Interviewer: What surface does this minibinder cover on its target, an RNA-binding S4 domain-containing protein from Pseudomonadota?

The target sequence is: MVRLDKWLWAARFFKTRSAAQQAIEGGKVKLNGERTKPARDLKPGDTLVIHIGDHEWVIVVARLSDRRGPASVARTLYEEDPASHARRQEQVANRRLMSEPAAGRHGRPTKRERRLLERWRRSG

The 75-residue starting binder is: MPYLSPEEERLFRAVAREAVRRAEAMGASPEEAARLYLIWAALAYDDPEEVLDNYRDDPDEFFEGFREYLRFVRQ

A model of the two together, with the target as the first chain:
């Protein structure tokens, strides 16, 4: 079982676990349509609505993880509702040049590092 | 110039040294320990400030994440 706050951090919706906890307690995260608690155990198939700044993410939990890795791996933890994605992309375009920060901050892992990360994910 | 203040740079280096000490306690050489810490930190976090934010948030959980990585890659 993985706590909601730890999962949100592992999926890179929040930079720290405490930030995830604060967002949940502040009503910025709904689980299956309802307000919830940081300690709530999460299940694959759960629906989350997450408010970050002016953006709204509507996602379905695909996999559980309590480990934080690269953004590309974090995106495998959930599936975003297409309408939610479209709304966010429209907001980004309206703000001119903003790009998704997580995708561009780190250099890409080498081929060897990717294989190691894949093994790391499978073992966990 | 690096983003971190002098105080933050000192903390960043101290956190790295502690991570190396923990890896050495698990049998890694100092060179291997330093390399694995930098790789792990870069996989988990975007930049040094984010590393420090997570260390400050929960130092025990921070090092547990590195320890789990070490057990995996060294076995």
């Amino acid at each position: 079982m993985v706590r909601l706050d730890k999962w949100l951090w592992a999926a890179r919706f929040f930079k720290t676990r405490s930030a995830a906890q604060q967002a949940i307690e502040g009503g910025k995260v709904k689980l299956n349509g309802e307000r919830t608690k940081p300690a709530r155990d999460l299940k694959p198939g759960d629906t989350l609505v997450i408010h970050i700044g002016d953006h709204e993410w509507v996602i379905v939990v695909a996999r559980l993880s309590d480990r934080r890795g690269p953004a590309s791996v974090a995106r495998t933890l959930y599936e975003e509702d297409p309408a939610s994605h479209a709304r966010r992309q429209e907001q980004v375009a309206n703000r001119r040049l903003m790009s998704e920060p997580a995708a561009g901050r780190h250099g890409r892992p080498t081929k060897r590092e990717r294989r190691l990360l894949e093994r790391w994910r499978r073992s966990g | 110039m690096p983003y971190l203040s002098p105080e933050e740079e000192r903390l960043f280096r101290a956190v790295a040294r502690e991570a190396v000490r923990r890896a050495e306690a698990m049998g890694a050489s100092p060179e291997e320990a330093a390399r694995l810490y930098l790789i792990w930190a870069a996989l988990a976090y975007d930049d040094p400030e984010e590393v420090l934010d997570n260390y400050r948030d929960d130092p025990d959980e921070f090092f547990e994440g590195f320890r789990e990585y070490l057990r995996f890659v060294r076995q």

Designer: It covers a positively charged patch of helices and loops, including the target's Lys6, Arg12, Arg17, Arg67 and Arg68, with Trp9 and Pro70 offering nonpolar surface. All structures and outcomes here are computed predictions, plausible but untested by experiment.

Interviewer: The first candidate changes the binder's Glu50 to Ile and Phe72 to Leu. Glu50, in helix 3, forms a salt bridge with target Arg68, while Phe72, in helix 4, rests against target Arg119, Trp120 and Ser123. What happens?

Designer: The calculation strongly disfavors the pair and cannot place the binder reliably. Losing the salt bridge may matter, but the two effects are not separated.

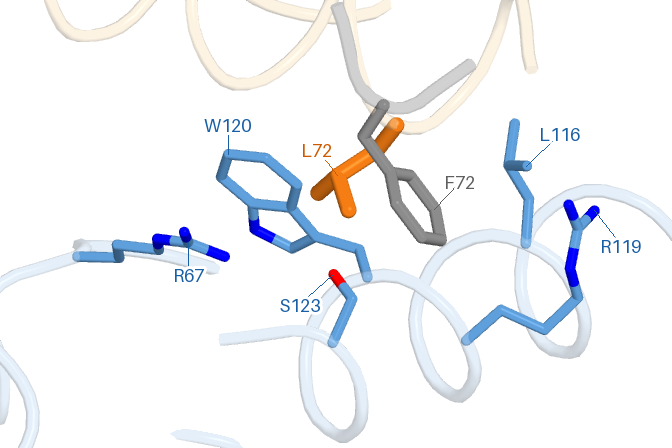
Phe72 to Leu near target Arg119, Trp120 and Ser123, with the old side chain gray, the new one orange and target residues blue. These views use one predicted model apiece and draw its polar contacts as dashes; the description keeps to bonds found in a majority of the models.

Interviewer: What about Glu50 to Arg alone, opposite target Arg68?

Designer: Predicted affinity decreases sharply, with no dependable binding position. Repulsion probably replaces attraction.

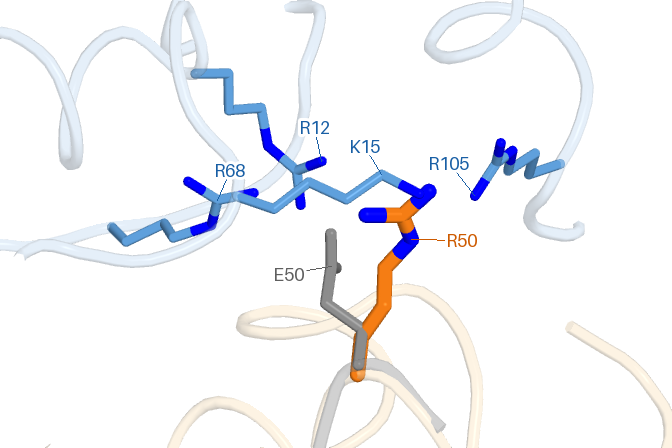
Glu50 to Arg, with target Arg12, Lys15 and Arg68.

Interviewer: And Glu50 to His, at the same salt bridge?

Designer: It too is heavily disfavored, and its placement is uncertain. Histidine is mostly neutral, so it presumably cannot stand in for the acid.

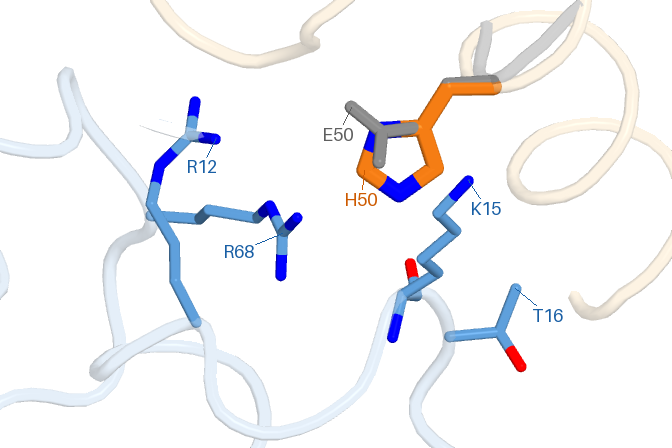
Glu50 to His, with target Arg12, Lys15 and Arg68.

Interviewer: Suppose Glu50 to Leu comes with Tyr45 to His, in the loop before helix 3. Both original residues contact target Arg68.

Designer: The modelled interaction gets much weaker, and no clear complex emerges. Either mutation could loosen the hold on that arginine.

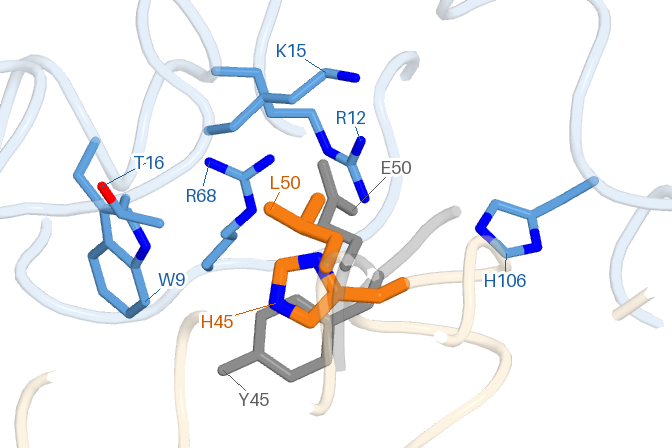
Tyr45 to His and Glu50 to Leu, with target Trp9, Arg12 and Arg68.

Interviewer: Next come Asp57 to Tyr and Tyr69 to Ile. Asp57, in helix 3, touches target Thr16 and hydrogen-bonds to the side chain and backbone of Ser18. Tyr69, in helix 4, grazes target Leu116 and Trp120.

Designer: Predicted affinity falls steeply, without a trustworthy arrangement. I suspect the loss of aspartate's hydrogen bonds, though neither mutation appears alone.

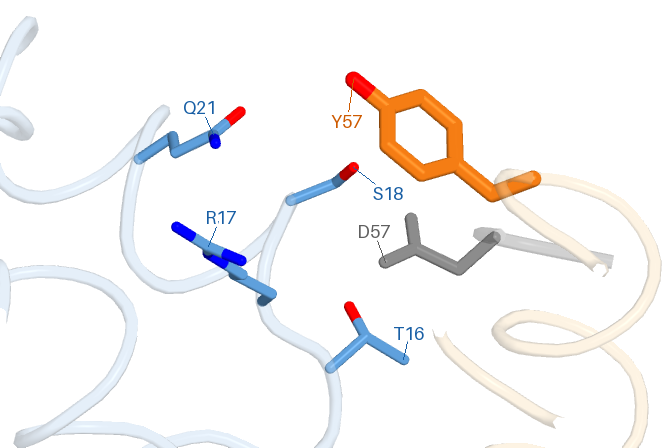
Asp57 to Tyr, with target Thr16, Arg17 and Ser18.

Interviewer: How does Ala42 to Gly fare? That helix 2 alanine has no consistent target contact.

Designer: The calculation favors it, so it enters the working design. Glycine makes no steady contact either, but binder Asn54 now touches target Thr16. Extra backbone freedom may help the binder settle.

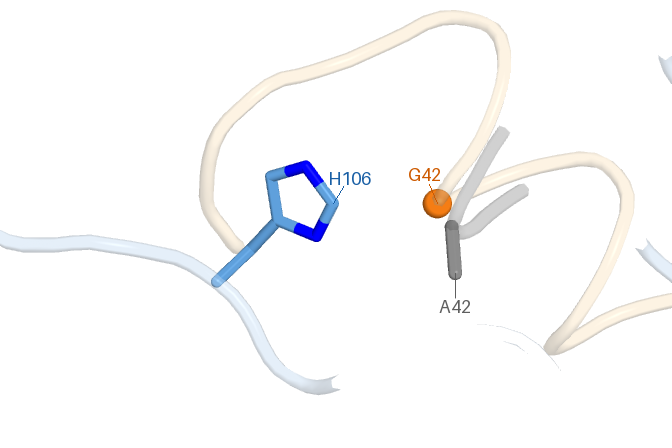
Ala42 to Gly, with target His106.

Interviewer: Besides touching Thr16, that helix 3 asparagine hydrogen-bonds to target Trp9 and the Lys15 backbone. What does Asn54 to Ala do?

Designer: The modelled interaction becomes far weaker, leaving the binder's position unresolved. A methyl group cannot make those bonds, which likely explains the loss.

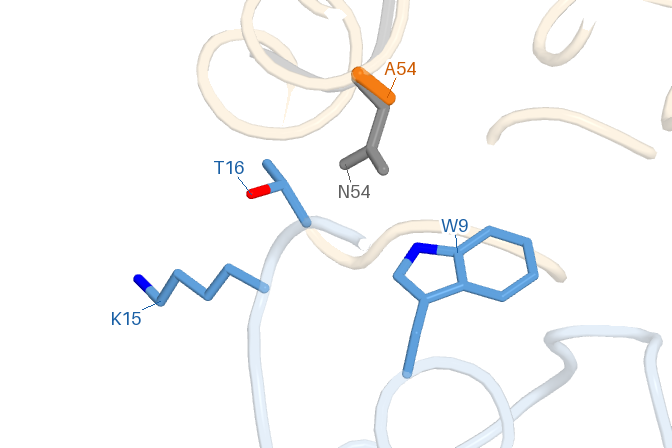
Asn54 to Ala, with target Trp9, Lys15 and Thr16.

Interviewer: And Ala44 to Asp, in helix 2? The alanine's backbone hydrogen-bonds to target Arg12 and Arg68.

Designer: It is strongly disfavored, with no convincing fit. Despite the nearby positive charges, aspartate may be too large or too costly to bury here.

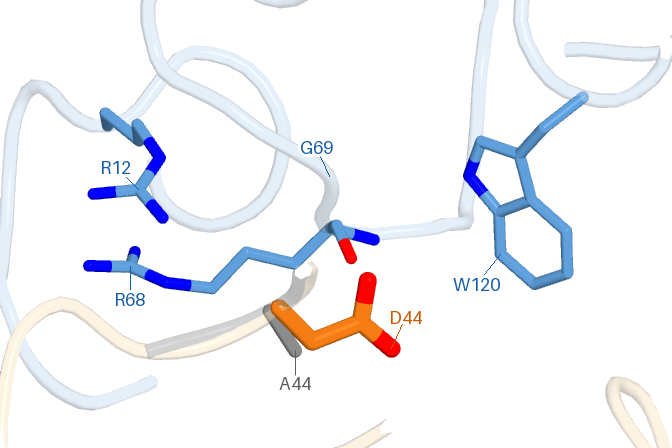
Ala44 to Asp, with target Arg12, Arg68 and Gly69.

Interviewer: What about Leu36 to Val, at a helix 2 position without lasting target contact?

Designer: Predicted affinity is essentially unchanged, and the working design keeps leucine. Valine does not engage the target either, which probably explains the indifference.

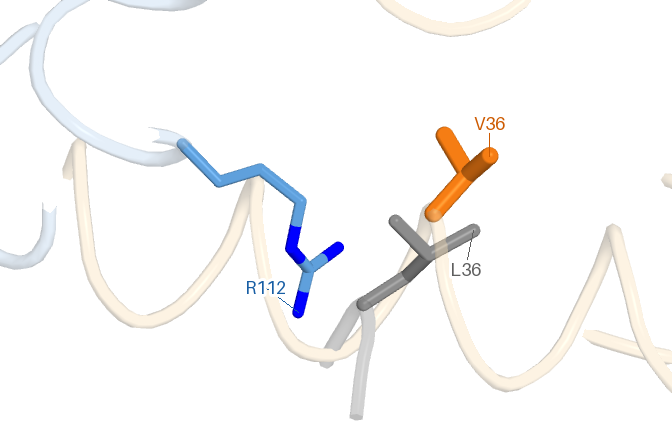
Leu36 to Val, with target Arg112.

Interviewer: Binder Tyr45 lies against target Arg68. What follows from Tyr45 to Trp?

Designer: Predicted affinity decreases greatly, and the binding geometry becomes uncertain. The larger ring system may not fit beside the arginine.

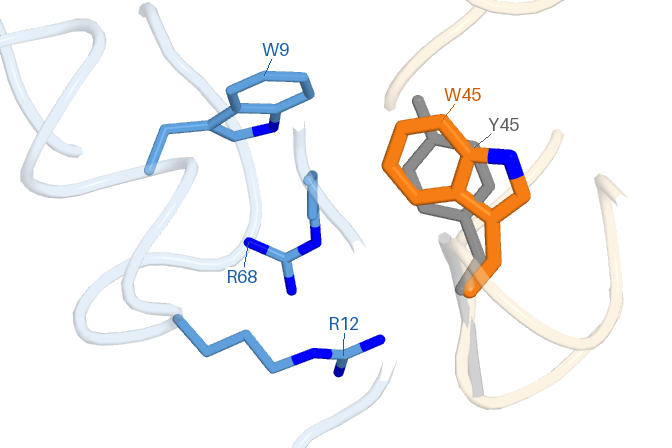
Tyr45 to Trp, with target Trp9, Arg12 and Arg68.

Interviewer: Then Leu43 to Glu, in helix 2? The leucine touches target Pro70 and Leu117, and its backbone hydrogen-bonds to target Arg12.

Designer: The modelled interaction gets much stronger, and Glu43 joins Gly42 in the working design. The binder shifts, keeping the Arg12 bond and Pro70 contact while this residue leaves Leu117. An acid may suit the positive surroundings, but no new salt bridge accounts for the gain.

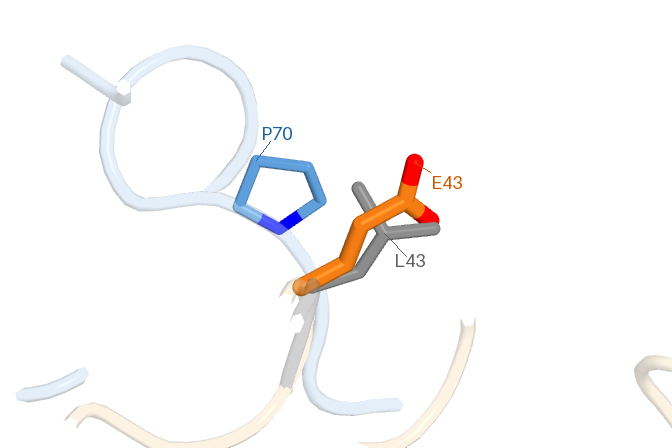
Leu43 to Glu, with target Pro70.

Interviewer: Consider Tyr45 to Phe with Phe72 to Asp. Tyr45 still leans on target Arg68, while Phe72 now lacks a steady partner.

Designer: Predicted affinity increases, and both are carried forward. Phe45 contacts target Trp9 as well as Arg68, and Asp72 forms a salt bridge with target Arg67. Better ring packing, charge pairing or both could be responsible.

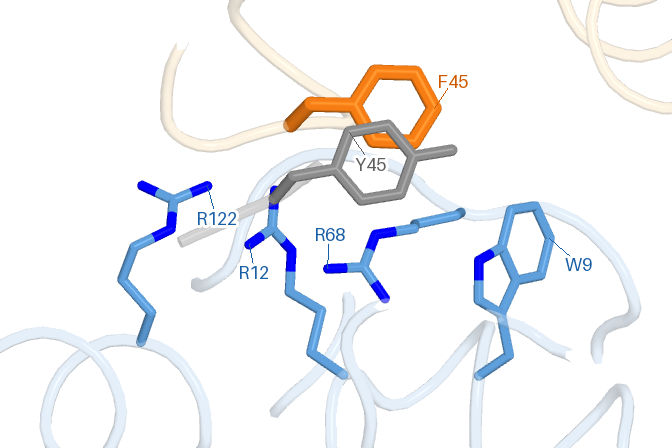
Tyr45 to Phe, with target Trp9, Arg12 and Arg68.

Interviewer: What of Asn54 to Gln, where the asparagine meets target Trp9, Lys15 and Thr16?

Designer: The calculation heavily disfavors it and finds no reliable placement. The amide remains, but an extra methylene probably puts it out of register with its partners.

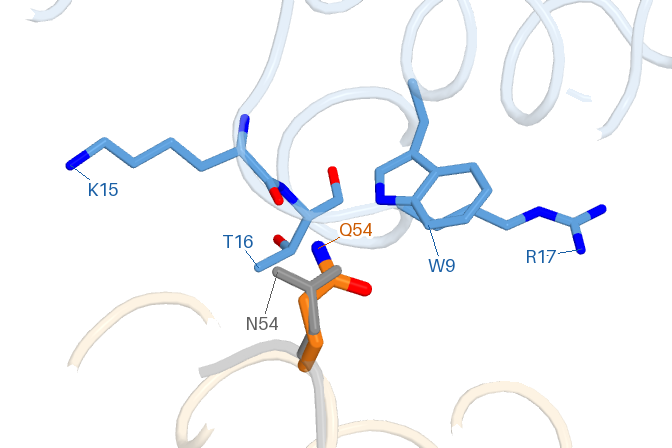
Asn54 to Gln, with target Trp9, Lys15 and Thr16.

Interviewer: Another candidate combines Glu43 to Trp and Ala44 to Asn. Both backbones bond to target Arg12. Glu43 also touches target Pro70, while Ala44 bonds to and nestles against target Arg68.

Designer: The modelled interaction gets far weaker. Trp43 meets target Gly69 and Pro70, and Asn44 keeps its backbone bonds, but the binder moves. Phe45 loses its packing against target Arg68, as does Asp57 against target Ser18. Added bulk or lost charge could be the cause.

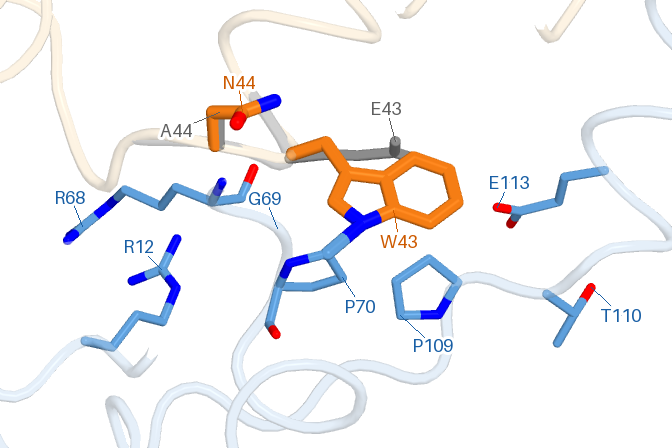
Glu43 to Trp and Ala44 to Asn, with target Arg12, Arg68, Gly69 and Pro70.

Interviewer: And Asn54 to Leu, at the hydrogen bonds to target Trp9 and Lys15?

Designer: Predicted affinity drops sharply, with no well-defined complex. Leucine is similar in size but nonpolar. Together with alanine and glutamine, it suggests that both polarity and reach matter.

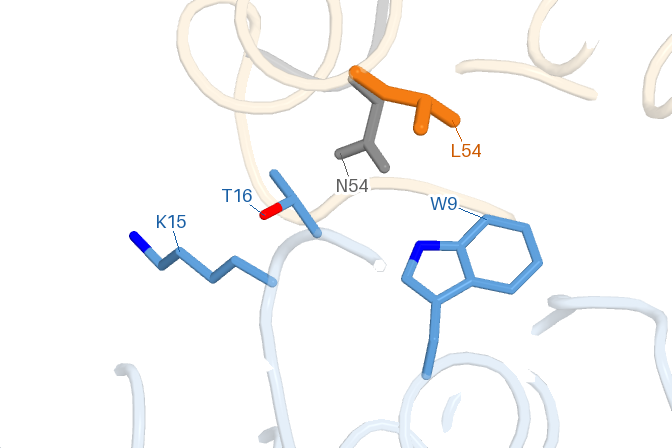
Asn54 to Leu, with target Trp9, Lys15 and Thr16.

Interviewer: How about Glu50 to Gln, at the salt bridge with target Arg68?

Designer: It is strongly disfavored by the calculation. Gln50 hydrogen-bonds to Arg68 and touches target Lys15, but the binder shifts and its Phe45 leaves Arg68. Since glutamine nearly preserves the shape, the negative charge seems to be what counts.

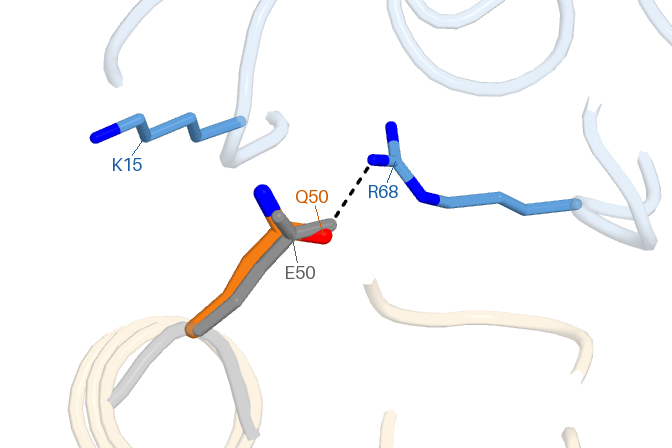
Glu50 to Gln, with target Lys15 and Arg68.

Interviewer: What happens with Ala44 to Gly and Asp72 to Ile? Ala44 engages target Arg12 and Arg68, and Asp72 pairs with target Arg67.

Designer: The modelled interaction gets weaker. Gly44 keeps the backbone bonds but loses the packing against Arg68. Ile72 only brushes Arg67, and binder Glu68 loses its own salt bridge to that arginine. Either site may contribute.

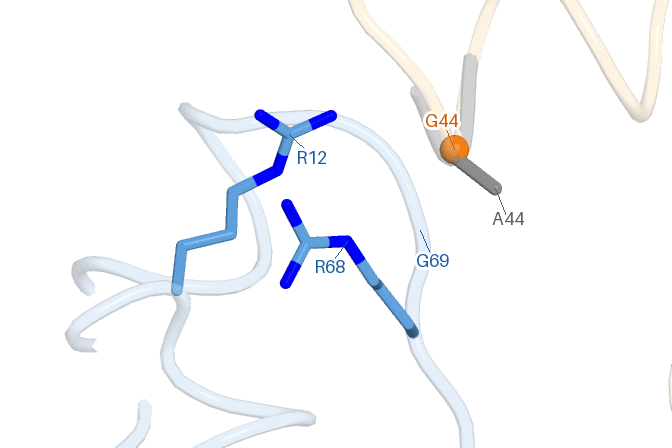
Ala44 to Gly, with target Arg12, Arg68 and Gly69.

Interviewer: And Asp53 to Thr, in helix 3, where the aspartate just skims target Thr16?

Designer: Predicted affinity decreases. Threonine makes similarly light contact, but the binder shifts and its Asn54 loses touch with Thr16. Asp53 may help indirectly, through charge or by positioning its neighbor.

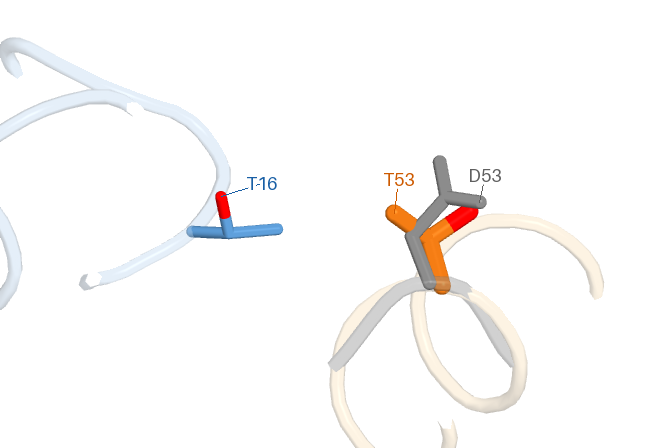
Asp53 to Thr, with target Thr16.

Interviewer: Which design comes out best overall?

Designer: The working design carrying Ala42 to Gly, Leu43 to Glu, Tyr45 to Phe and Phe72 to Asp. It is strongly favored over the start, with a confidently predicted interface.

Its sequence is: MPYLSPEEERLFRAVAREAVRRAEAMGASPEEAARLYLIWAGEAFDDPEEVLDNYRDDPDEFFEGFREYLRDVRQ

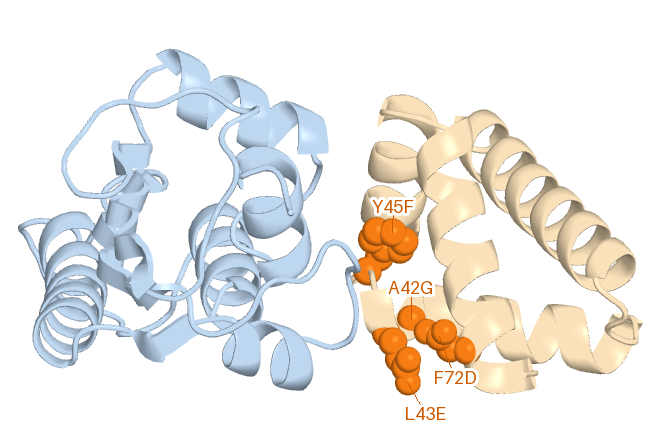
The final complex, with the target pale blue, the binder pale orange and side chains that differ from the start as orange spheres.

Interviewer: So what does this target want from a binder?

Designer: The predictions favor well-placed acids. Binder Glu50 pairs with target Arg68, and Glu68 and Asp72 with target Arg67. Asp46 pairs with target Arg12, and Glu61 with target Lys6 and Arg17, though no candidate varies those two acids. Glutamate is also preferred to leucine at binder position 43.

Among these charges, the favored binder has flexible Gly42, small Ala44 with its backbone bonds, and the Phe45 ring against target Trp9 and Arg68. Its short, polar Asn54 and Asp57 hydrogen-bond to target Trp9, Lys15 and Ser18. The predictions argue against removing the charge at binder position 50, altering the length or polarity of Asn54, replacing Asp53 with threonine, enlarging Ala44 even with an acid, or putting tryptophan at 45.